The target is a virion structural protein from an unclassified Caudoviricetes virus, possibly a single domain of it.

Target sequence: MAITIPYTRLASFKNLDKNLRWGQAFHSHMELHKITNPEDKEWCDKLWNADDRTAADLLASVVDYNN

Starting nanobody binder, numbered sequentially: QVQLQESGGGLVQAGGSLRLSCAASGTISEYYVWGWYRQAPGKQREWVAGIASNGRTQYADFVKGRFTISRDNAKNTVFLQMNSLKPEDTAVYYCNRLDIFDDDPVGPWGKGTQVTVSS

Folding the sequences together gives this model.
């Protein structure tokens, strides 16, 4: 199953912990550590390690504009 | 802060075409999700099409290949080419932009541009 990110969750997110990169903060916010499916976990791990450019590219592939 | 200006609406006969434009100005983020929305009288605003900063596009199911979103990054402008228009496409069309890493990611809504499709 491919991971999807609801647009409304992305639109309402604010990174309040400036000790974290944006990808890490969003990963924590969405509780992505709870995802254990290997393919989806790979995407989640990539987000955790991402700089801003990589994070934006990762998000672009999975945003669900209808939610 | 980003400001958005929609244009290109008008009156067209069913089966016709229009091209909408949305120009962004002000503080422009490199990382965004940009989209077109529409609202007919008495209905909720609904998403039509989107384009992300990496060029990936998505469309609502009702579009069925009739509309194409595109952009010109140098001009900070997004377009919606609307073909095979139907009377049910009549609505005010809005663009909106989400700046992914901004503390307030969703920008303000503009005034929109009216599209009217006569039968």
């Amino acid at each position: 199953m491919a991971i999807t990110i609801p647009y409304t969750r992305l639109a309402s997110f604010k990174n309040l912990d400036k000790n974290l990169r944006w990808g890490q903060a969003f990963h924590s916010h969405m509780e992505l550590h709870k995802i254990t499916n290997p393919e989806d976990k790979e995407w989640c791990d990539k987000l955790w390690n991402a700089d801003d450019r990589t994070a934006a590219d990762l998000l672009a592939s999975v945003v669900d504009y209808n939610n | 802060q980003v400001q958005l200006q929609e244009s290109g609406g008008g009156l067209v006969q069913a089966g016709g075409s229009l091209r909408l434009s949305c120009a962004a100005s002000g503080t422009i983020s490199e990382y965004y999700v940009w989209g077109w929305y529409r609202q007919a009288p008495g209905k909720q605003r609904e998403w039509v099409a989107g384009i992300a900063s990496n060029g990936r596009t998505q469309y609502a199911d009702f579009v069925k290949g009739r509309f194409t979103i595109s952009r010109d990054n140098a001009k900070n402008t997004v377009f919606l080419q609307m073909n095979s228009l139907k009377p049910e496409d009549t609505a005010v069309y809005y663009c909106n932009r989400l700046d992914i890493f901004d503390d307030d990611p969703v920008g303000p809504w503009g005034k929109g541009t009216q599209v009217t499709v006569s039968s």

Every structure and effect here is predicted, and no measured binding data are involved.

Step 1. Does a variant with N54Y, N96I, F101Y and D103Q lose affinity? In the starting design, the first baseline, binder Asn54 rests on target Asp57, and Asn96 grazes target Tyr7. Phe101 packs against target Trp22, Asp52, Ala55 and Ala56, while Asp103 brushes target Lys14 and Asn15.

Prediction: Yes, affinity is lost, and the baseline stays. The variant has no reliable pose, so its contacts cannot single out a cause.

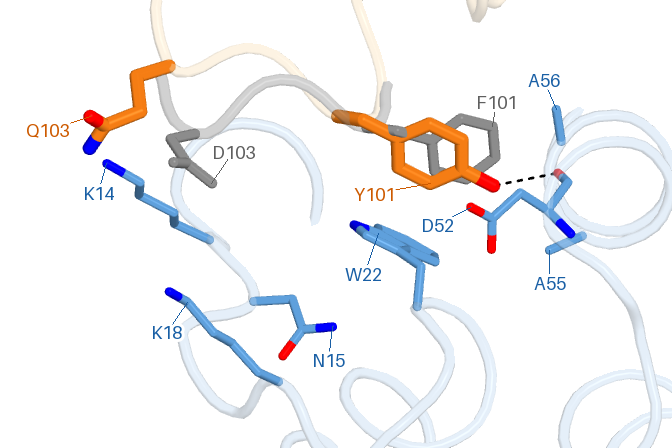
F101Y and D103Q near target Lys14, Asn15, Trp22 and Asp52, with old side chains gray, new ones orange and target residues blue. In every panel, a dashed line is a polar contact in that particular model; some don't hold up in repeat predictions, and the text doesn't count them.

Step 2. Before anyone orders I51K, R56P, L98A and D103Y, do they hurt binding? Binder Ile51 skims target Tyr65, Arg56 lies against target Ser61, Leu98 packs against target Tyr7, Leu10 and Ala11, and Asp103 brushes target Lys14 and Asn15.

Prediction: Yes, binding suffers badly, and the changes are dropped. No dependable pose emerges. Alanine may leave Leu98's hydrophobic site underfilled, and proline may distort CDR2, but neither is tested alone.

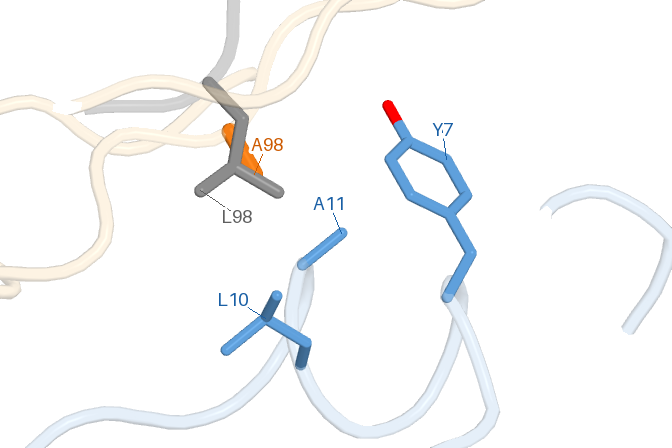
L98A beside target Tyr7, Leu10 and Ala11.

Step 3. Good or bad for binding: W34A, Q58K and P105D? Binder Trp34 has no steady target contact, Gln58 leans on target Tyr65, and Pro105 on target Ala11.

Prediction: Very good, and this becomes the baseline. Lys58 still packs against Tyr65 and adds hydrogen bonds to the backbone of target Ser61 and Val63. Asp105 forms a salt bridge with target Lys14, and Ala34 grazes Tyr65. Binder Tyr37 gains a hydrogen bond to Tyr65's backbone, while Glu30 loses its salt bridge to target Arg53. Lysine's amine suits exposed carbonyls near a helix end, and aspartate complements Lys14, so both plausibly contribute.

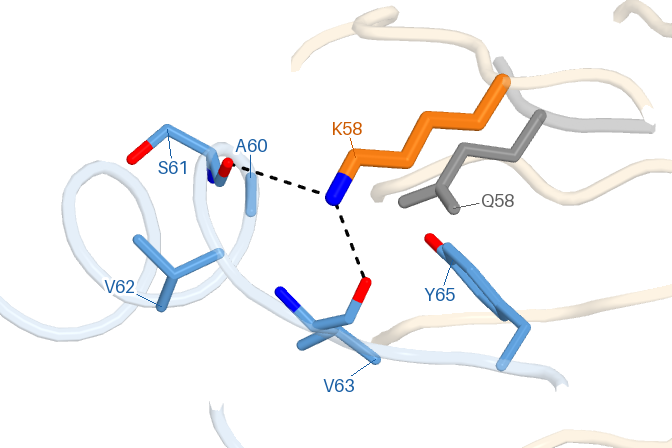
Q58K beside target Ser61, Val63 and Tyr65.

Step 4. Does G107L help or hurt? Binder Gly107, in CDR3, makes no lasting contact with the target.

Prediction: It helps, and joins the baseline. Leu107 makes no lasting contact either, but neighboring Val106 now packs against target Ala11. Replacing flexible glycine may steady the loop, though the contacts do not establish this.

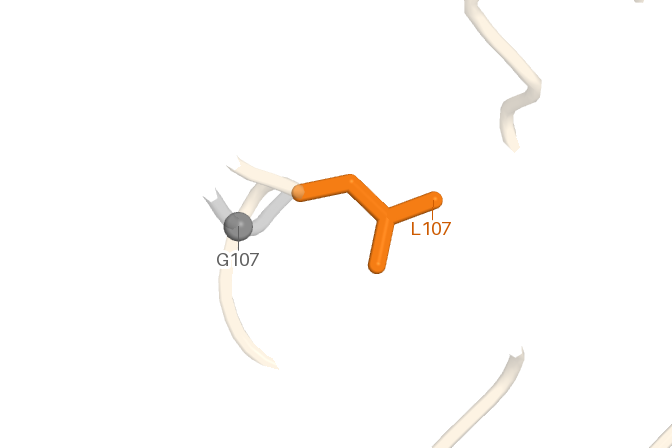
G107L, with no target residue close enough to be drawn.

Step 5. Relative to the baseline, is the F101Q variant a tighter or a looser binder? Binder Phe101 sits against target Trp22, Asp52, Ala55 and Ala56.

Prediction: Much looser, so Phe101 stays. This change alone leaves no convincing pose. A tryptophan and two alanines offer a largely nonpolar surface, which a flat aromatic ring probably covers far better than a flexible, polar amide.

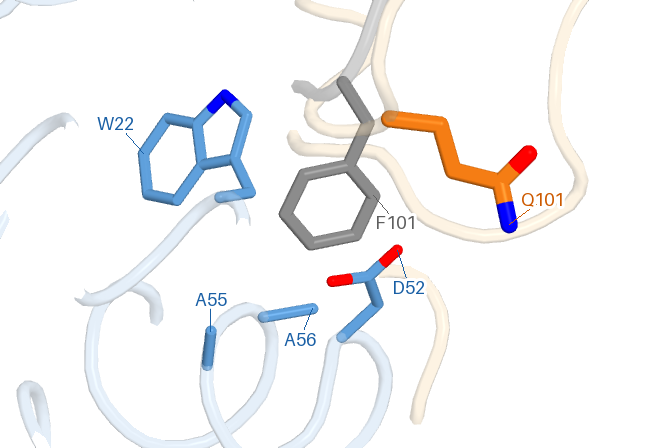
F101Q beside target Trp22, Asp52, Ala55 and Ala56.

Step 6. Does a variant with E30D, V33L, R56L and D104R lose affinity? Binder Glu30 has no steady contact, Val33 touches target Tyr7 and Tyr65, Arg56 lies along target Ala60 and Ser61, and Asp104 grazes target Lys14.

Prediction: No, it gains affinity and becomes the baseline. Leu33 keeps both tyrosines and also reaches target Ala60 and Val63. Arg104 hydrogen-bonds to the backbone of target Ala11, where binder Leu107 replaces Val106 as a packing partner. Asp30 stays clear, and Leu56 makes only glancing contact. Fuller hydrophobic packing and the new hydrogen bond are likely, but unseparated, contributors.

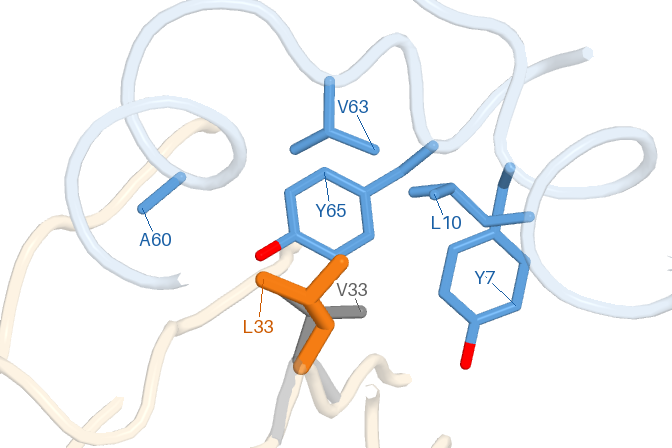
V33L among target Tyr7, Ala60, Val63 and Tyr65.

Step 7. Before Y31E, N54H, K58V and F101I go on an order sheet, do they hurt binding? Binder Tyr31 rests on target Arg53 and Ala56, and Asn54 now hydrogen-bonds to target Asp57. Lys58 bonds to the backbone of target Ser61 and Val63, and Phe101 covers the target's Trp22 patch.

Prediction: Yes, severely, and the baseline stands. No pose is trustworthy. Valine's side chain cannot make lysine's hydrogen bonds, and isoleucine lacks phenylalanine's ring, so several losses may add up.

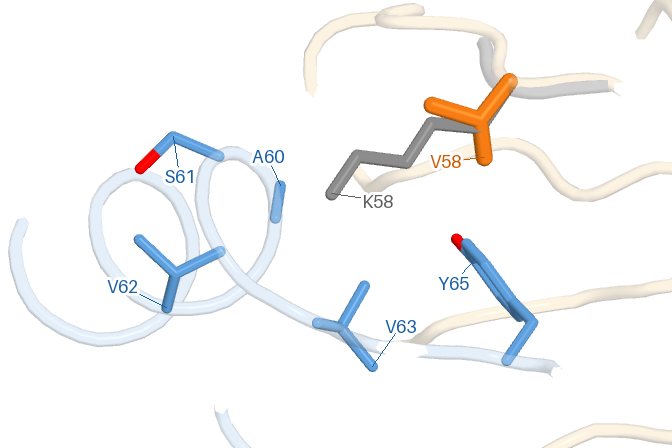
K58V, laid onto the baseline's pose, beside target Ser61, Val63 and Tyr65.

Step 8. Are N54D, N96Q and R97G good or bad for binding? Binder Asn54 hydrogen-bonds to target Asp57, Asn96 both bonds to and packs against target Tyr7, and Arg97 skims that tyrosine.

Prediction: Very bad, and none is kept. Asp54 puts a negative charge beside Asp57, while Gln96 and Gly97 only graze Tyr7. Binder Ile51 and Asp103 also lose hydrogen bonds to the backbone of target Tyr65 and Asn15, respectively. Charge repulsion and a weaker hold on Tyr7 probably share the blame.

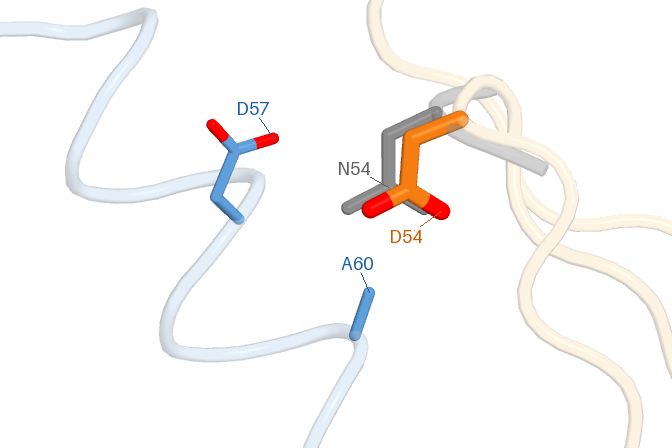
N54D beside target Asp57 and Ala60.

Step 9. Do L98D, I100L and F101Y help or hurt? Binder Leu98 sits against target Tyr7, Leu10 and Ala11. Ile100 and Phe101 both pack against target Trp22 and Ala56.

Prediction: They hurt greatly, and the baseline holds. No credible pose is found. Burying aspartate's charge in Leu98's nonpolar site is probably costly, although both changes near Trp22 could matter too.

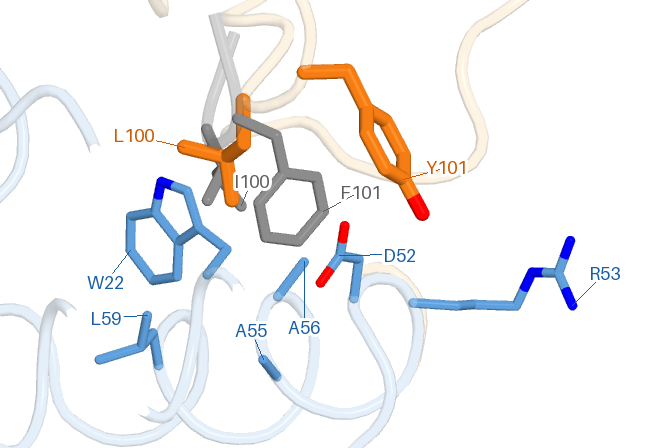
F101Y and I100L near target Trp22, Asp52 and Ala56.

Step 10. Do I51V, N54D, I100A and F101I make a tighter or a looser binder than the baseline? Binder Ile51's backbone hydrogen-bonds to target Tyr65, Asn54 bonds to target Asp57, and Ile100 and Phe101 share target Trp22 and Ala56.

Prediction: Far looser, so they are discarded. The pose is too uncertain to read. Smaller side chains presumably cover Trp22 poorly, and Asp54 may again repel Asp57.

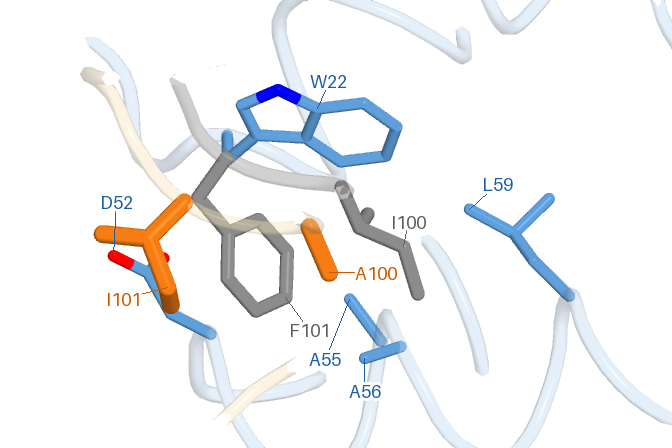
F101I and I100A near target Trp22, Ala56 and Leu59.

Step 11. Is affinity lost with Y31Q, G50L, N54S and D103N? Binder Tyr31 packs against target Arg53 and Ala56, Gly50 grazes target Tyr65, and Asn54 bonds to target Asp57. Asp103 rests on target Lys14 and bonds to the backbone of target Asn15.

Prediction: Yes, much is lost, and the baseline remains. Ser54 and Asn103 preserve the old contacts, but Gln31 keeps only Arg53. Leu50 packs against Tyr65, while binder Leu33 loses target Tyr7, Val63 and Tyr65. The added bulk at position 50 may crowd Leu33 out.

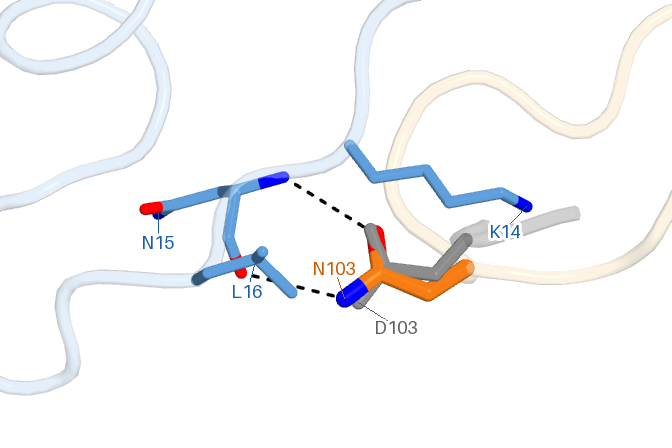
D103N beside target Lys14, Asn15 and Leu16.

Step 12. Before ordering K58R, F101Y and D105Y, should one expect them to hurt binding? Binder Lys58 bonds to the backbone of target Ser61 and Val63, Phe101 covers the target's Trp22 patch, and Asp105 pairs with target Lys14.

Prediction: Yes, binding suffers heavily, and all are dropped. Arg58 keeps the Val63 bond but loses Ser61. Tyr101 retains target Trp22 and Asp52 but leaves Ala55 and Ala56, perhaps because its hydroxyl shifts the ring. Tyr105, being uncharged, gives up the salt bridge. Each loss could contribute.

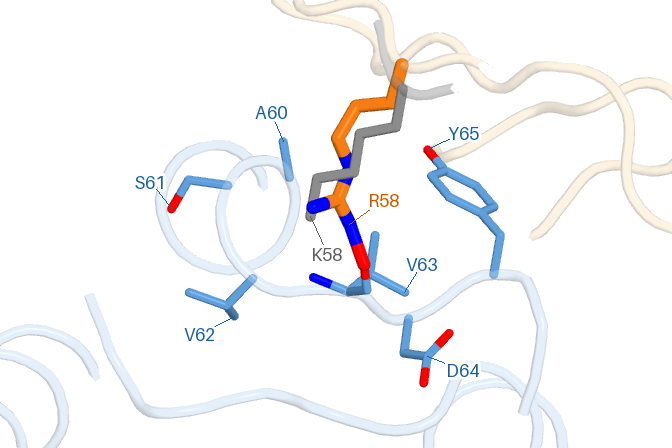
K58R beside target Ser61, Val63 and Tyr65.

Step 13. Good or bad for binding: Y31L, N96Y and L107G? Binder Tyr31 lies on target Arg53 and Ala56, Asn96 hydrogen-bonds to target Tyr7, and Leu107 touches target Ala11.

Prediction: Very bad, leaving the baseline unchanged. Leu31 trades Ala56 for target Asp52, Tyr96 packs against target Tyr7 and Tyr65 without the hydrogen bond, and Gly107 loses contact. Binder Asp30 gains a salt bridge to Arg53, but Asn54 loses its bond to target Asp57. Undoing step 4 probably explains part of the decline.

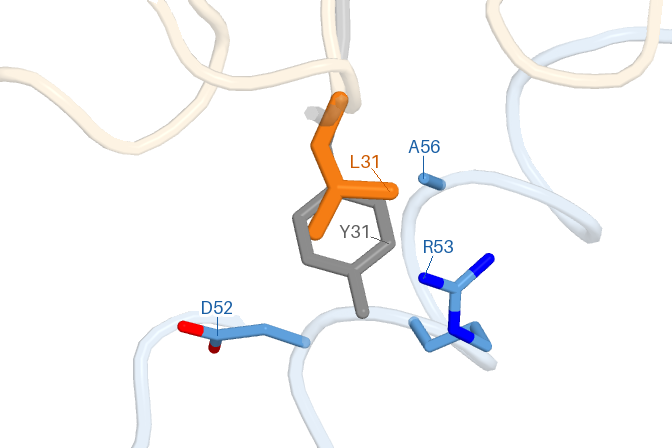
Y31L beside target Asp52, Arg53 and Ala56.

Step 14. Does V106H help or hurt? Binder Val106 currently has no steady target contact.

Prediction: Neither, so Val106 stays. His106 also remains clear of the target, which probably explains why such different chemistry matters so little.

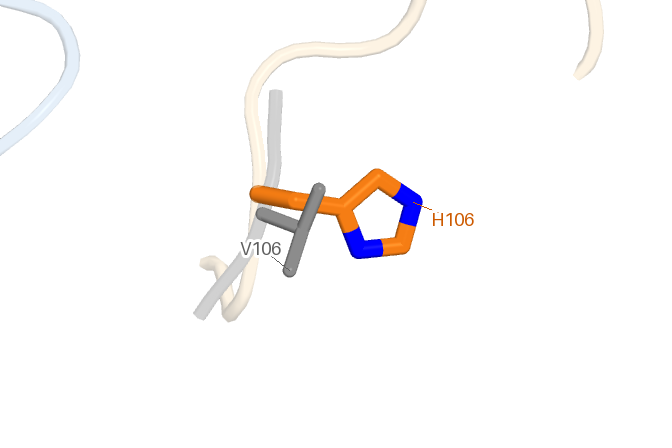
V106H, with no target residue near enough to show.

Step 15. Is the variant with I28S, G55D, L56R and D103N tighter or looser than the baseline? Binder Ile28 and Gly55 make no steady contact, and Leu56 skims target Ala60 and Ser61. Asp103 rests on target Lys14 and bonds to target Asn15's backbone.

Prediction: Tighter, and it becomes the baseline. Arg56 packs against Ala60 and Ser61, Asn103 keeps the old contacts, and Ser28 and Asp55 stay clear. Binder Ile100 gains a backbone hydrogen bond to target Trp22, while Leu33 loses target Tyr65. The loops may sit slightly better, but no single change can be credited.

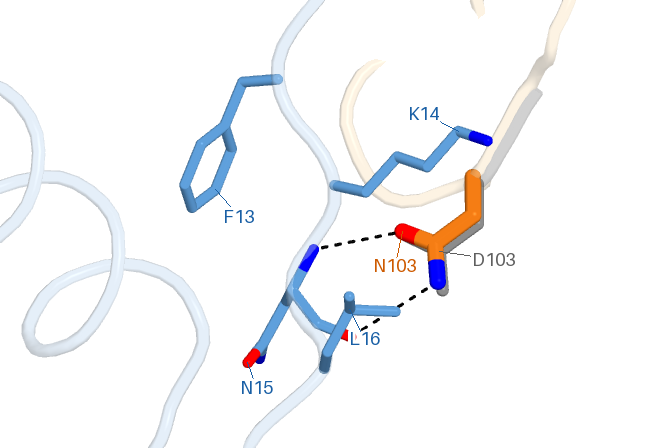
D103N near target Phe13, Lys14 and Asn15.

Step 16. Does the R56L variant lose affinity? Binder Arg56 lies along target Ala60 and Ser61.

Prediction: No, affinity is essentially preserved, and the baseline keeps Arg56. Leu56 only brushes those residues, while binder Leu33 regains target Tyr65. These shifts may offset each other, and the previous gain probably owes little to Arg56.

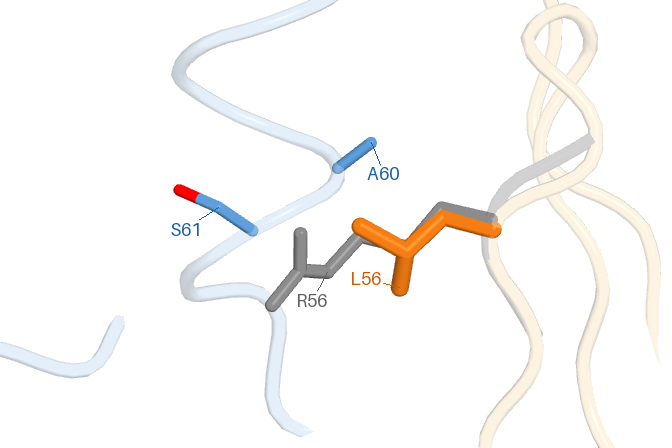
R56L beside target Ala60 and Ser61.

Step 17. Before R104F goes on an order sheet, does it hurt binding? Binder Arg104 now hydrogen-bonds to the backbone of target Leu10 and Ala11.

Prediction: Yes, binding suffers, and Arg104 stays. Phe104 merely grazes target Lys14. Binder Asn103 loses target Lys14 and Asn15, and new hydrogen bonds to target Tyr7 and Phe13 apparently fail to compensate. Arginine likely suits the carbonyls at this helix end, to which a phenyl ring cannot donate hydrogen bonds.

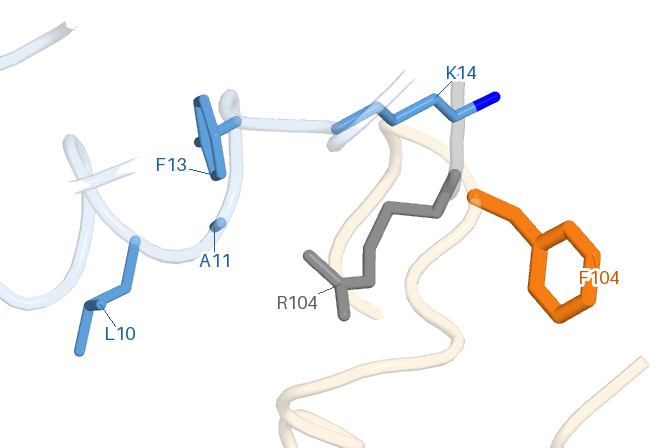
R104F near target Leu10, Ala11 and Lys14.

The best design is that of step 15, which carries forward steps 3, 4 and 6, with Arg56 restored. It has a confidently modelled interface and is predicted to bind far better than the start.

Final sequence: QVQLQESGGGLVQAGGSLRLSCAASGTSSDYYLAGWYRQAPGKQREWVAGIASNDRTKYADFVKGRFTISRDNAKNTVFLQMNSLKPEDTAVYYCNRLDIFDNRDVLPWGKGTQVTVSS

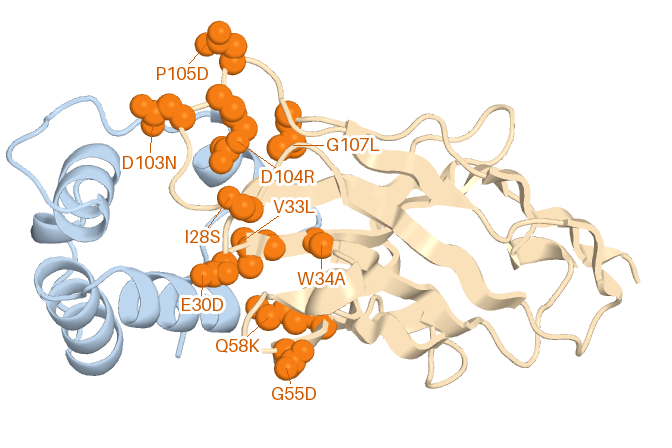
The final complex, with the target pale blue, the binder pale orange and side chains that differ from the start as orange spheres.

The predictions favor a binder that covers the target's nonpolar patches. Phe101, supported by Ile100, suits target Trp22 and Ala56. Leu98 and Leu107 suit target Tyr7 and Ala11, Leu33 reaches target Ala60 and Val63, and Tyr31 lies over target Arg53.

Around this core, they favor well-matched polar groups: Arg104 and Lys58 for exposed target backbone, Asp105 for target Lys14, and neutral Asn54 and Asn96 for target Asp57 and Tyr7. Binder positions 56 and 106 tolerate the single changes tried.

They disfavor replacing Phe101, stripping hydrogen-bond donors from position 104, and glycine at 107, each supported by a single change. Less certainly, since these come with other changes, they disfavor a small or charged residue at 98, bulk at 50, and a negative charge facing target Asp57.